User: How can a nanobody grip a site where exposed hydrophobic side chains and a strand's backbone lie among charged residues? My target is a ferrous iron transporter FeoA-like domain-containing protein from Eubacteriales.

Target: MSLSDLQIGQSGVIQSISGNEKLAKRLLALGCLEGTEVKLKARSPFKDPLIITFRGFDLAIRKNDAKNIILA

Starting nanobody: EVQLVESGGGLVQPGRSLTLSCAASGFAVSIDIMGWYRQAPGKQRELVAAIYGGRTYYIDSVRGRFTISRDNAKNSIYLQMNSLRPEDTALYYCARIPNLGGDSVALVYWGQGTQVTVSS

Computed backbone of the complex, before any changes:
């Protein structure tokens, strides 16, 4: 199950971030790493990007990049 | 510094109208996706309407009653809400959703919200 599979209001815990080093470095700089709980807060009006919440941050992330974030 | 300030909310009777305003600073409202979301107590935040370039979007429950617009000169967006119903009661948020372009992830910005209450 990836981050892109969440429903609005659903949470998951990051198991791995792979396939995109730039994304992984950016998320790490924000403290978003394996074991971090993330929640799908909202969708954009045009279905891409996704809006997620973790540790009080609201982030826009591309749907295709969200597929690389595997949830436990 | 990105800032979004909503105004125009209030207490109104069913069937009446309100206009919400969102004044933006630190970016041009024409560049990114701009949207109105709403959240009732105990509910999840839901999309209401959005504008990007010449395109607009509305959820089915507000289509035909609500109109989103943009004024680039005032760097503002608006939500005209007609034929208000009790189920429209919520805290309404202006949102800037980044057009990610070459970026993989970027911050979403929200205003503090303006309360709309529709009640007799």
């Amino acid at each position: 199950m990836s981050l892109s599979d969440l429903q609005i209001g659903q949470s998951g815990v990051i198991q791995s971030i792979s396939g995109n080093e730039k994304l992984a470095k950016r998320l790490l700089a924000l403290g978003c790493l394996e074991g971090t709980e993330v929640k799908l807060k909202a969708r954009s009006p045009f279905k891409d990007p996704l809006i997620i919440t973790f540790r009080g941050f609201d982030l826009a992330i591309r749907k295709n990049d969200a597929k690389n974030i595997i949830l436990a | 510094e990105v800032q979004l300030v909503e105004s125009g909310g209030g207490l109104v009777q069913p069937g009446r109208s309100l206009t919400l305003s969102c004044a933006a600073s630190g970016f041009a409202v024409s560049i990114d996706i701009m949207g109105w979301y709403r959240q009732a107590p105990g509910k999840q935040r839901e999309l209401v309407a959005a504008i990007y370039g010449g395109r607009t979007y509305y959820i089915d429950s507000v289509r035909g009653r609500f109109t989103i617009s943009r004024d680039n000169a005032k760097n503002s967006i608006y939500l005209q809400m007609n034929s208000l119903r009790p189920e429209d009661t919520a805290l309404y948020y202006c949102a800037r959703i980044p057009n990610l372009g070459g970026d993989s992830v970027a911050l979403v910005y929200w205003g503090q919200g303006t309360q709309v209450t529709v009640s007799s």

Model: The starting binder runs CDR3 along the target strand bearing Asp58 and Ala60, while CDR1 and CDR2 cover the target's Pro45 and Phe46. All structures and binding effects here, however plausible, are computed rather than measured. Numbering is sequential along each chain, without an antibody scheme.

User: Can I order Arg55Met + Val105Tyr + Val108Ile without worrying about losing binding?

Model: No, predicted binding drops. Originally, Arg55 grazes target Phe46, Val105 meets the target helix, and Val108 lies against the target strand. This candidate cannot be placed reliably, so contacts cannot identify the cause.

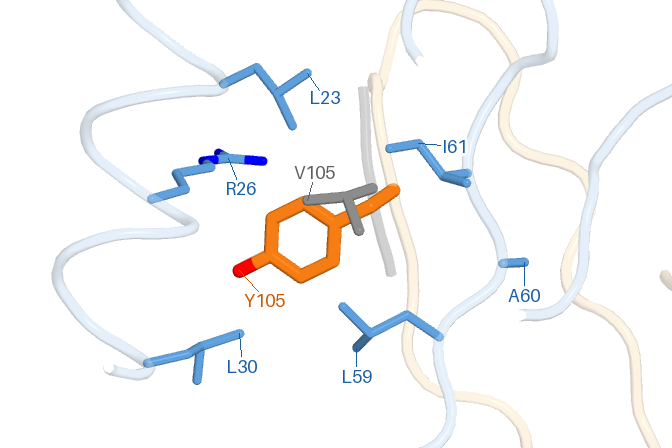
Val105Tyr, old side chain gray and new orange, with target residues including Leu23, Arg26 and Leu59 in blue. These views use one predicted model apiece and draw its polar contacts as dashes; a bond that most other predictions lack is treated as absent in the text.

User: Is the binder improved by Tyr52Trp + Asp103Asn?

Model: It appears not; predicted binding is similar, so the starting design stays. Either ring at CDR2 position 52 touches target Phe46. Position 103 bonds to target Arg62 through its backbone, which may explain why the replacement is tolerated.

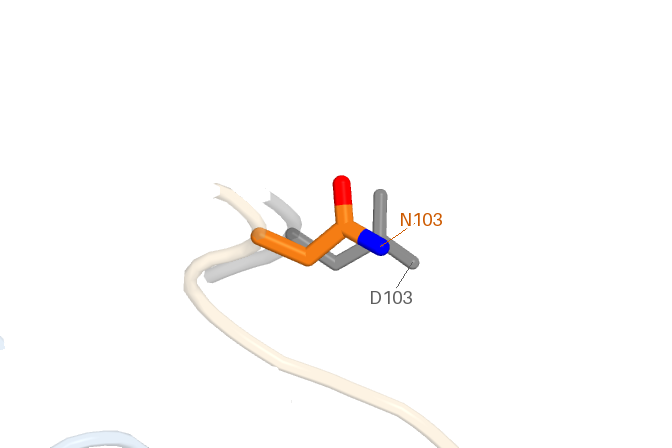
Asp103Asn, with no target residue near enough to draw.

User: Evaluate Ala50Phe + Val105Phe against the best design so far.

Model: It is expected to match the starting design, which stays. Phe50 keeps alanine's contact with target Pro45, and Phe105 additionally reaches target Leu27, Leu30 and Ile61. However, binder Ile33 and Tyr52 lose target Phe46, possibly cancelling that gain.

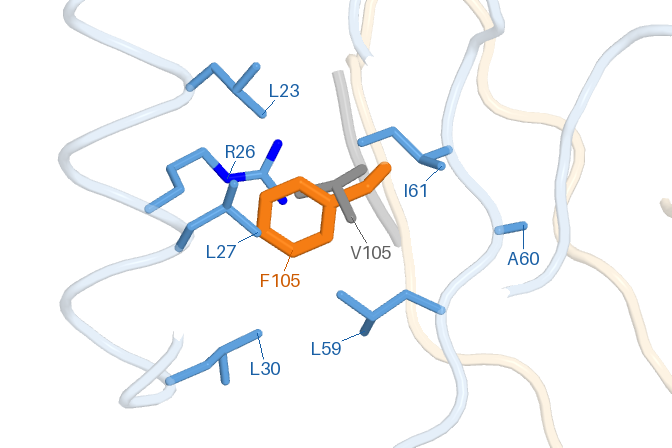
Val105Phe with target Leu23, Arg26, Leu27, Leu30 and Ile61.

User: How do Tyr52Ile + Val105Tyr affect the thermodynamic favourability of binding?

Model: It is predicted to be about unchanged, and neither is kept. Ile52 still meets target Phe46 and Tyr105 adds target Leu30, while binder Tyr57 and Ile97 lose some packing. Extra bulk at 105 brings no evident benefit.

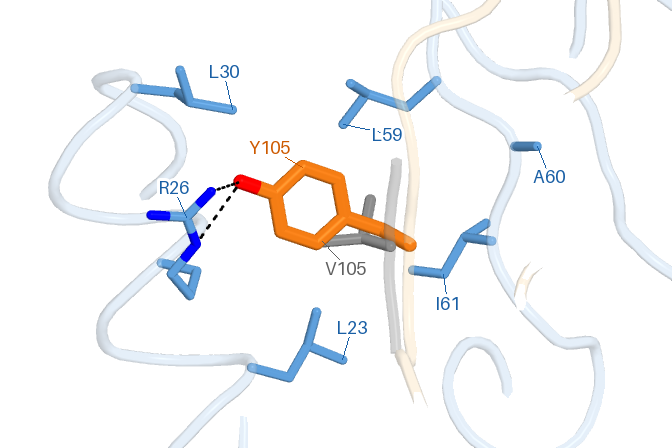
Val105Tyr with target Leu23, Arg26, Leu30 and Leu59.

User: Would the binder bind better or worse after Leu107Phe?

Model: Better, by prediction, making this the best design so far. Leucine at this CDR3 position touches only target Leu59, whereas phenylalanine also reaches Leu30 and Phe57. The broader ring probably shields more of this hydrophobic patch from water.

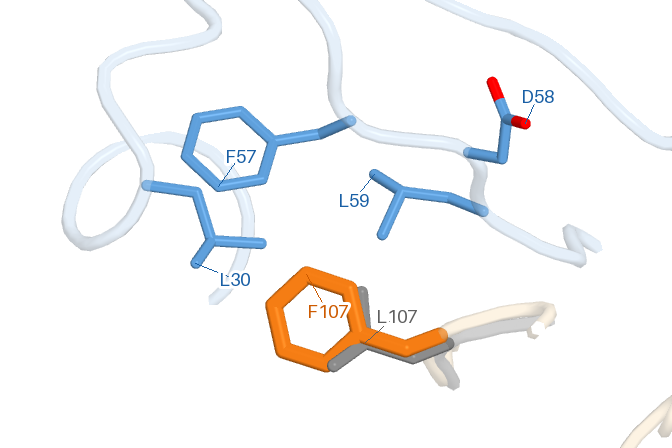
Leu107Phe with target Leu30, Phe57 and Leu59.

User: Can I add Leu100Ser + Ala106Trp without losing binding?

Model: No, binding is expected to fall. Leu100 normally rests on target Pro49 and Ala60 through Arg62, and Ala106 pairs its backbone with target Ala60. No dependable arrangement emerges, but serine may sacrifice packing and tryptophan may crowd the strand.

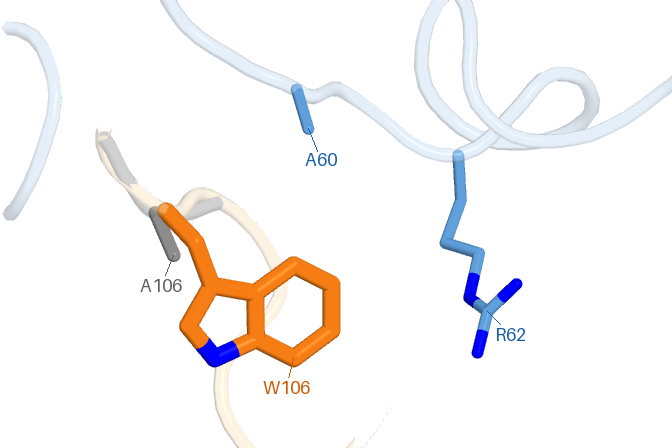
Ala106Trp with target Ala60 and Arg62.

User: Do Leu100Asn + Ala106Asp + Val108Glu improve the binder?

Model: It appears not; predicted binding is far worse. The new contacts are uncertain, but the old residues cover largely nonpolar target surface, including Pro49, Ile51 and Ala60. Burying polar groups there is probably costly, and Glu108 could repel target Asp58.

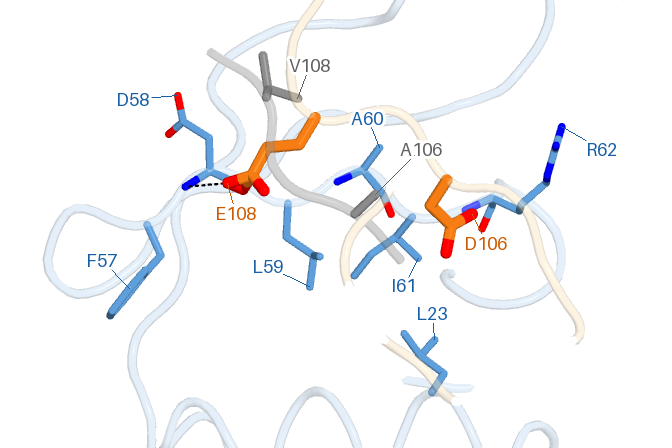
Val108Glu and Ala106Asp with target Asp58, Leu59 and Ala60.

User: How does Val105Leu + Ala106Thr + Phe107Leu compare with the best design so far?

Model: It is expected to underperform. Leu105 gains target Leu27 and Ile61, and Thr106 keeps the backbone bond, but Leu107 gives up target Leu30 and Phe57. Losing the ring is a plausible cause, though binder Leu100 also loses some packing.

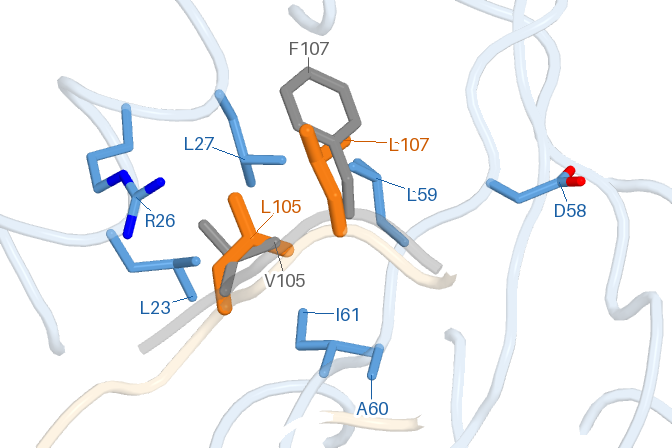
Val105Leu and Phe107Leu with target Leu23, Leu27, Leu59 and Ile61.

User: What happens to the favourability of binding with Ser104Pro + Ala106Gly?

Model: It goes up in the prediction, and both are carried forward. Pro104 adds target Lys22 to serine's contact with Leu23, while Gly106 preserves the bond to target Ala60. The binder's backbone also gains bonds to target Lys22 and Arg62. Proline may steady the loop while glycine lets it settle, but their contributions cannot be separated.

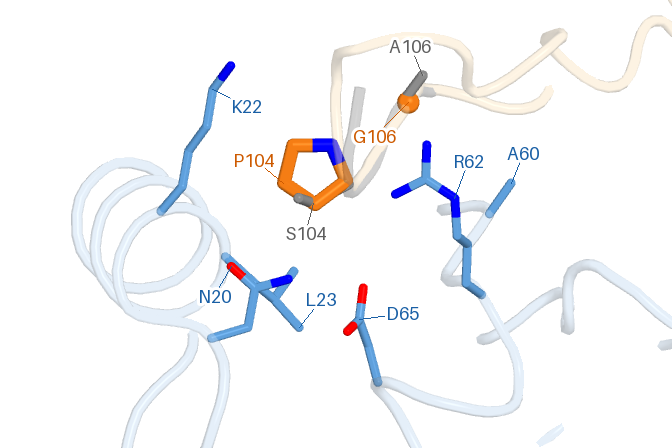
Ser104Pro and Ala106Gly with target Lys22, Leu23 and Ala60.

User: Is binding better or worse after Leu100Pro + Gly106Pro?

Model: Far worse, according to the prediction. Pro100 lacks leucine's contacts with target Ala60 and Ile61 and its bond to Arg62. Pro106 still bonds to target Ala60, but the loop loses polar links to target Lys22 and Arg26. The added prolines may overconstrain CDR3.

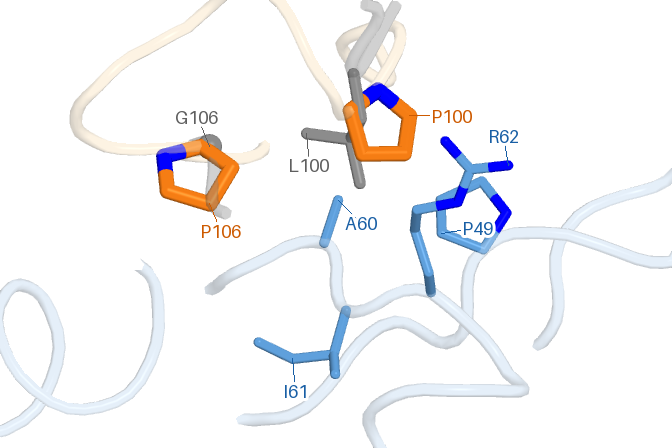
Leu100Pro and Gly106Pro with target Pro49, Ala60, Ile61 and Arg62.

User: Can I order Leu100Tyr + Gly102Gln and expect to keep binding?

Model: No, computed binding drops sharply. Tyr100 merely brushes target Arg62 where leucine packs broadly, and Gln102 loses glycine's backbone bond to target Lys22. Tyrosine may fit leucine's space poorly, although glutamine could also distort the loop.

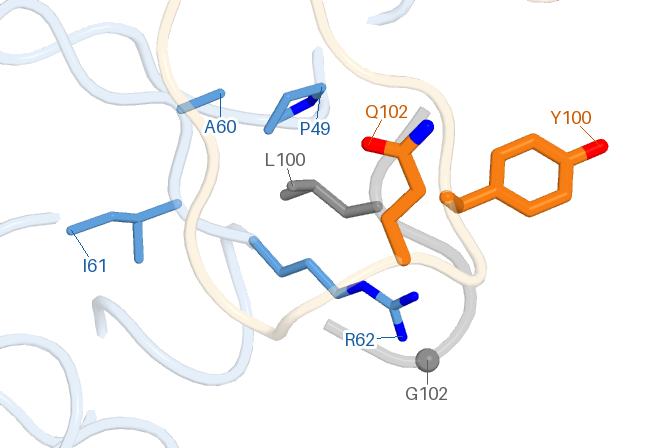
Leu100Tyr and Gly102Gln with target Pro49, Ala60, Ile61 and Arg62.

User: Is the binder improved by Ile97Thr + Asp103Glu?

Model: Apparently not; modelled binding worsens. Smaller, more polar Thr97 keeps target Pro49 but loses Ser44 and Ile51, and Glu103 lacks aspartate's salt bridge to target Arg26. Either loss could matter.

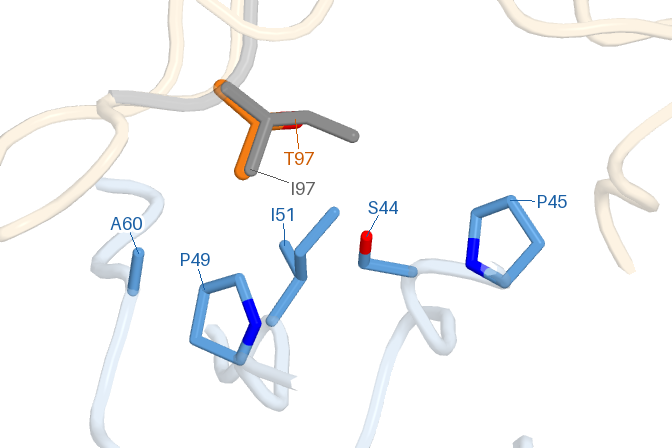
Ile97Thr with target Ser44, Pro49 and Ile51.

User: Evaluate Thr56Ile + Gly101Lys against the best design so far.

Model: This candidate is predicted to outperform it, so both replacements stay. Neither residue at CDR2 position 56 holds a stable target contact, and Lys101 only grazes target Arg62, to which glycine's backbone bonds. The contacts do not explain the gain.

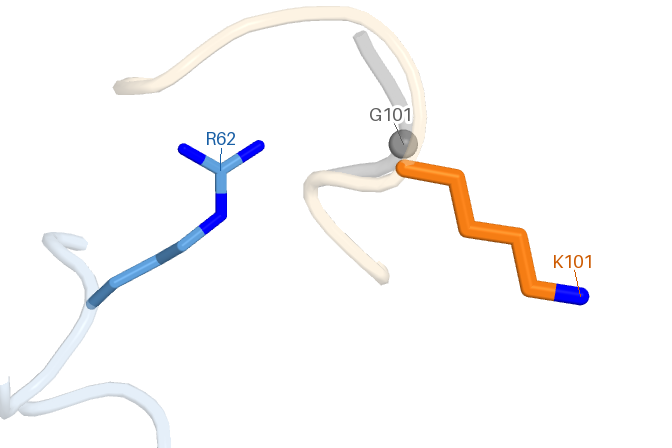
Gly101Lys with target Arg62.

User: How is the favourability of binding affected by Ile33Phe + Phe107Leu?

Model: It is computed to go down. In CDR1, Phe33 keeps target Pro45 and Phe46, but binder Tyr52 and Arg55 lose their hold on Phe46. Leu107 loses target Phe57, again suggesting that the ring matters, though both replacements may contribute.

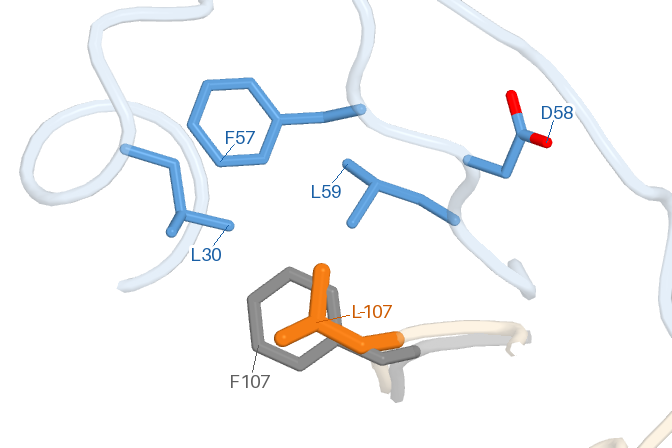
Phe107Leu with target Leu30, Phe57 and Leu59.

User: Would it bind better or worse after Lys101Asp + Pro104Ser?

Model: Worse, the prediction suggests. Position 101 only skims target Arg62 with either charge. Ser104 trades packing against target Lys22 for a hydrogen bond to Asn20, which may not repay the loss of proline's rigidity.

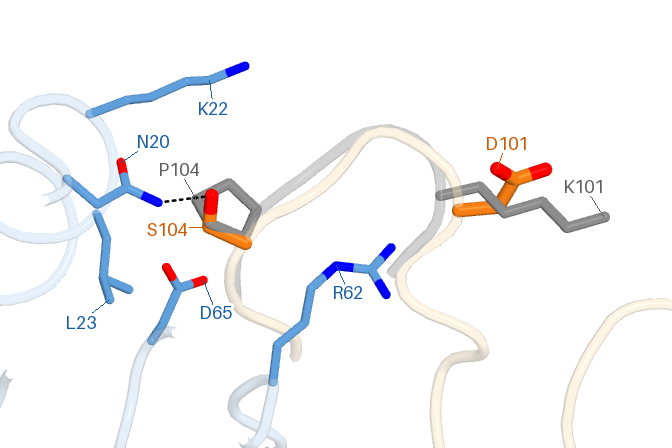
Pro104Ser and Lys101Asp with target Asn20, Lys22, Leu23 and Arg62.

User: Can I order Tyr57His + Gly102Tyr + Asp103Glu without risking binding?

Model: Going by the prediction, yes: binding should improve, and all three are kept. His57 retains target Pro45 and Phe46, and Tyr102 lightly touches target Arg62 as well as Lys22. Glu103 keeps the salt bridges aspartate now makes with target Lys22 and Arg26, adding a backbone bond to Arg62. No replacement is isolated, and Glu103 also appears in the poorer Thr97 candidate, so context may matter.

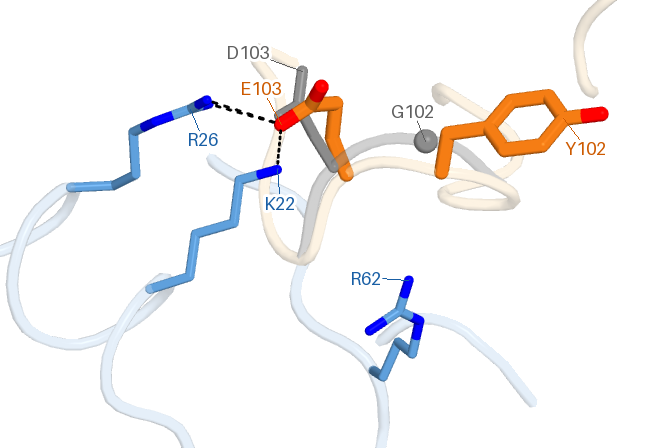
Asp103Glu and Gly102Tyr with target Lys22, Arg26 and Arg62.

User: Which design is best overall, and what does this target want?

Model: The best carries Thr56Ile + Tyr57His + Gly101Lys + Gly102Tyr + Asp103Glu + Ser104Pro + Ala106Gly + Leu107Phe. It is predicted to bind far better than the start, with a confidently modelled interface.

Final sequence: EVQLVESGGGLVQPGRSLTLSCAASGFAVSIDIMGWYRQAPGKQRELVAAIYGGRIHYIDSVRGRFTISRDNAKNSIYLQMNSLRPEDTALYYCARIPNLKYEPVGFVYWGQGTQVTVSS

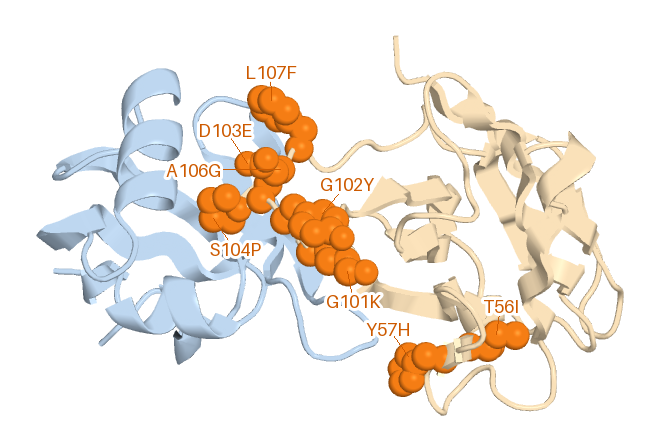
The final complex, target pale blue and binder pale orange, with side chains that differ from the start as orange spheres.

The predictions favor a CDR3 that pairs its backbone with the target strand at binder positions 106 and 108 and surrounds those bonds with hydrophobic side chains: Ile97, Leu100, Val105, Phe107 and Val108. The aromatic ring at 107 has the clearest support. Proline at 104 and glycine at 106 are favored as a pair, and an acid at 103 complements target Lys22 and Arg26. Binder Ile33, Tyr52 and His57 cover target Phe46, with some freedom at 52.

The predictions argue against replacing Leu100, putting polar residues at 97 or 108, or enlarging 106, although each warning comes from combined replacements. Extra contacts alone, as with larger residues at 105, do not ensure better predicted binding.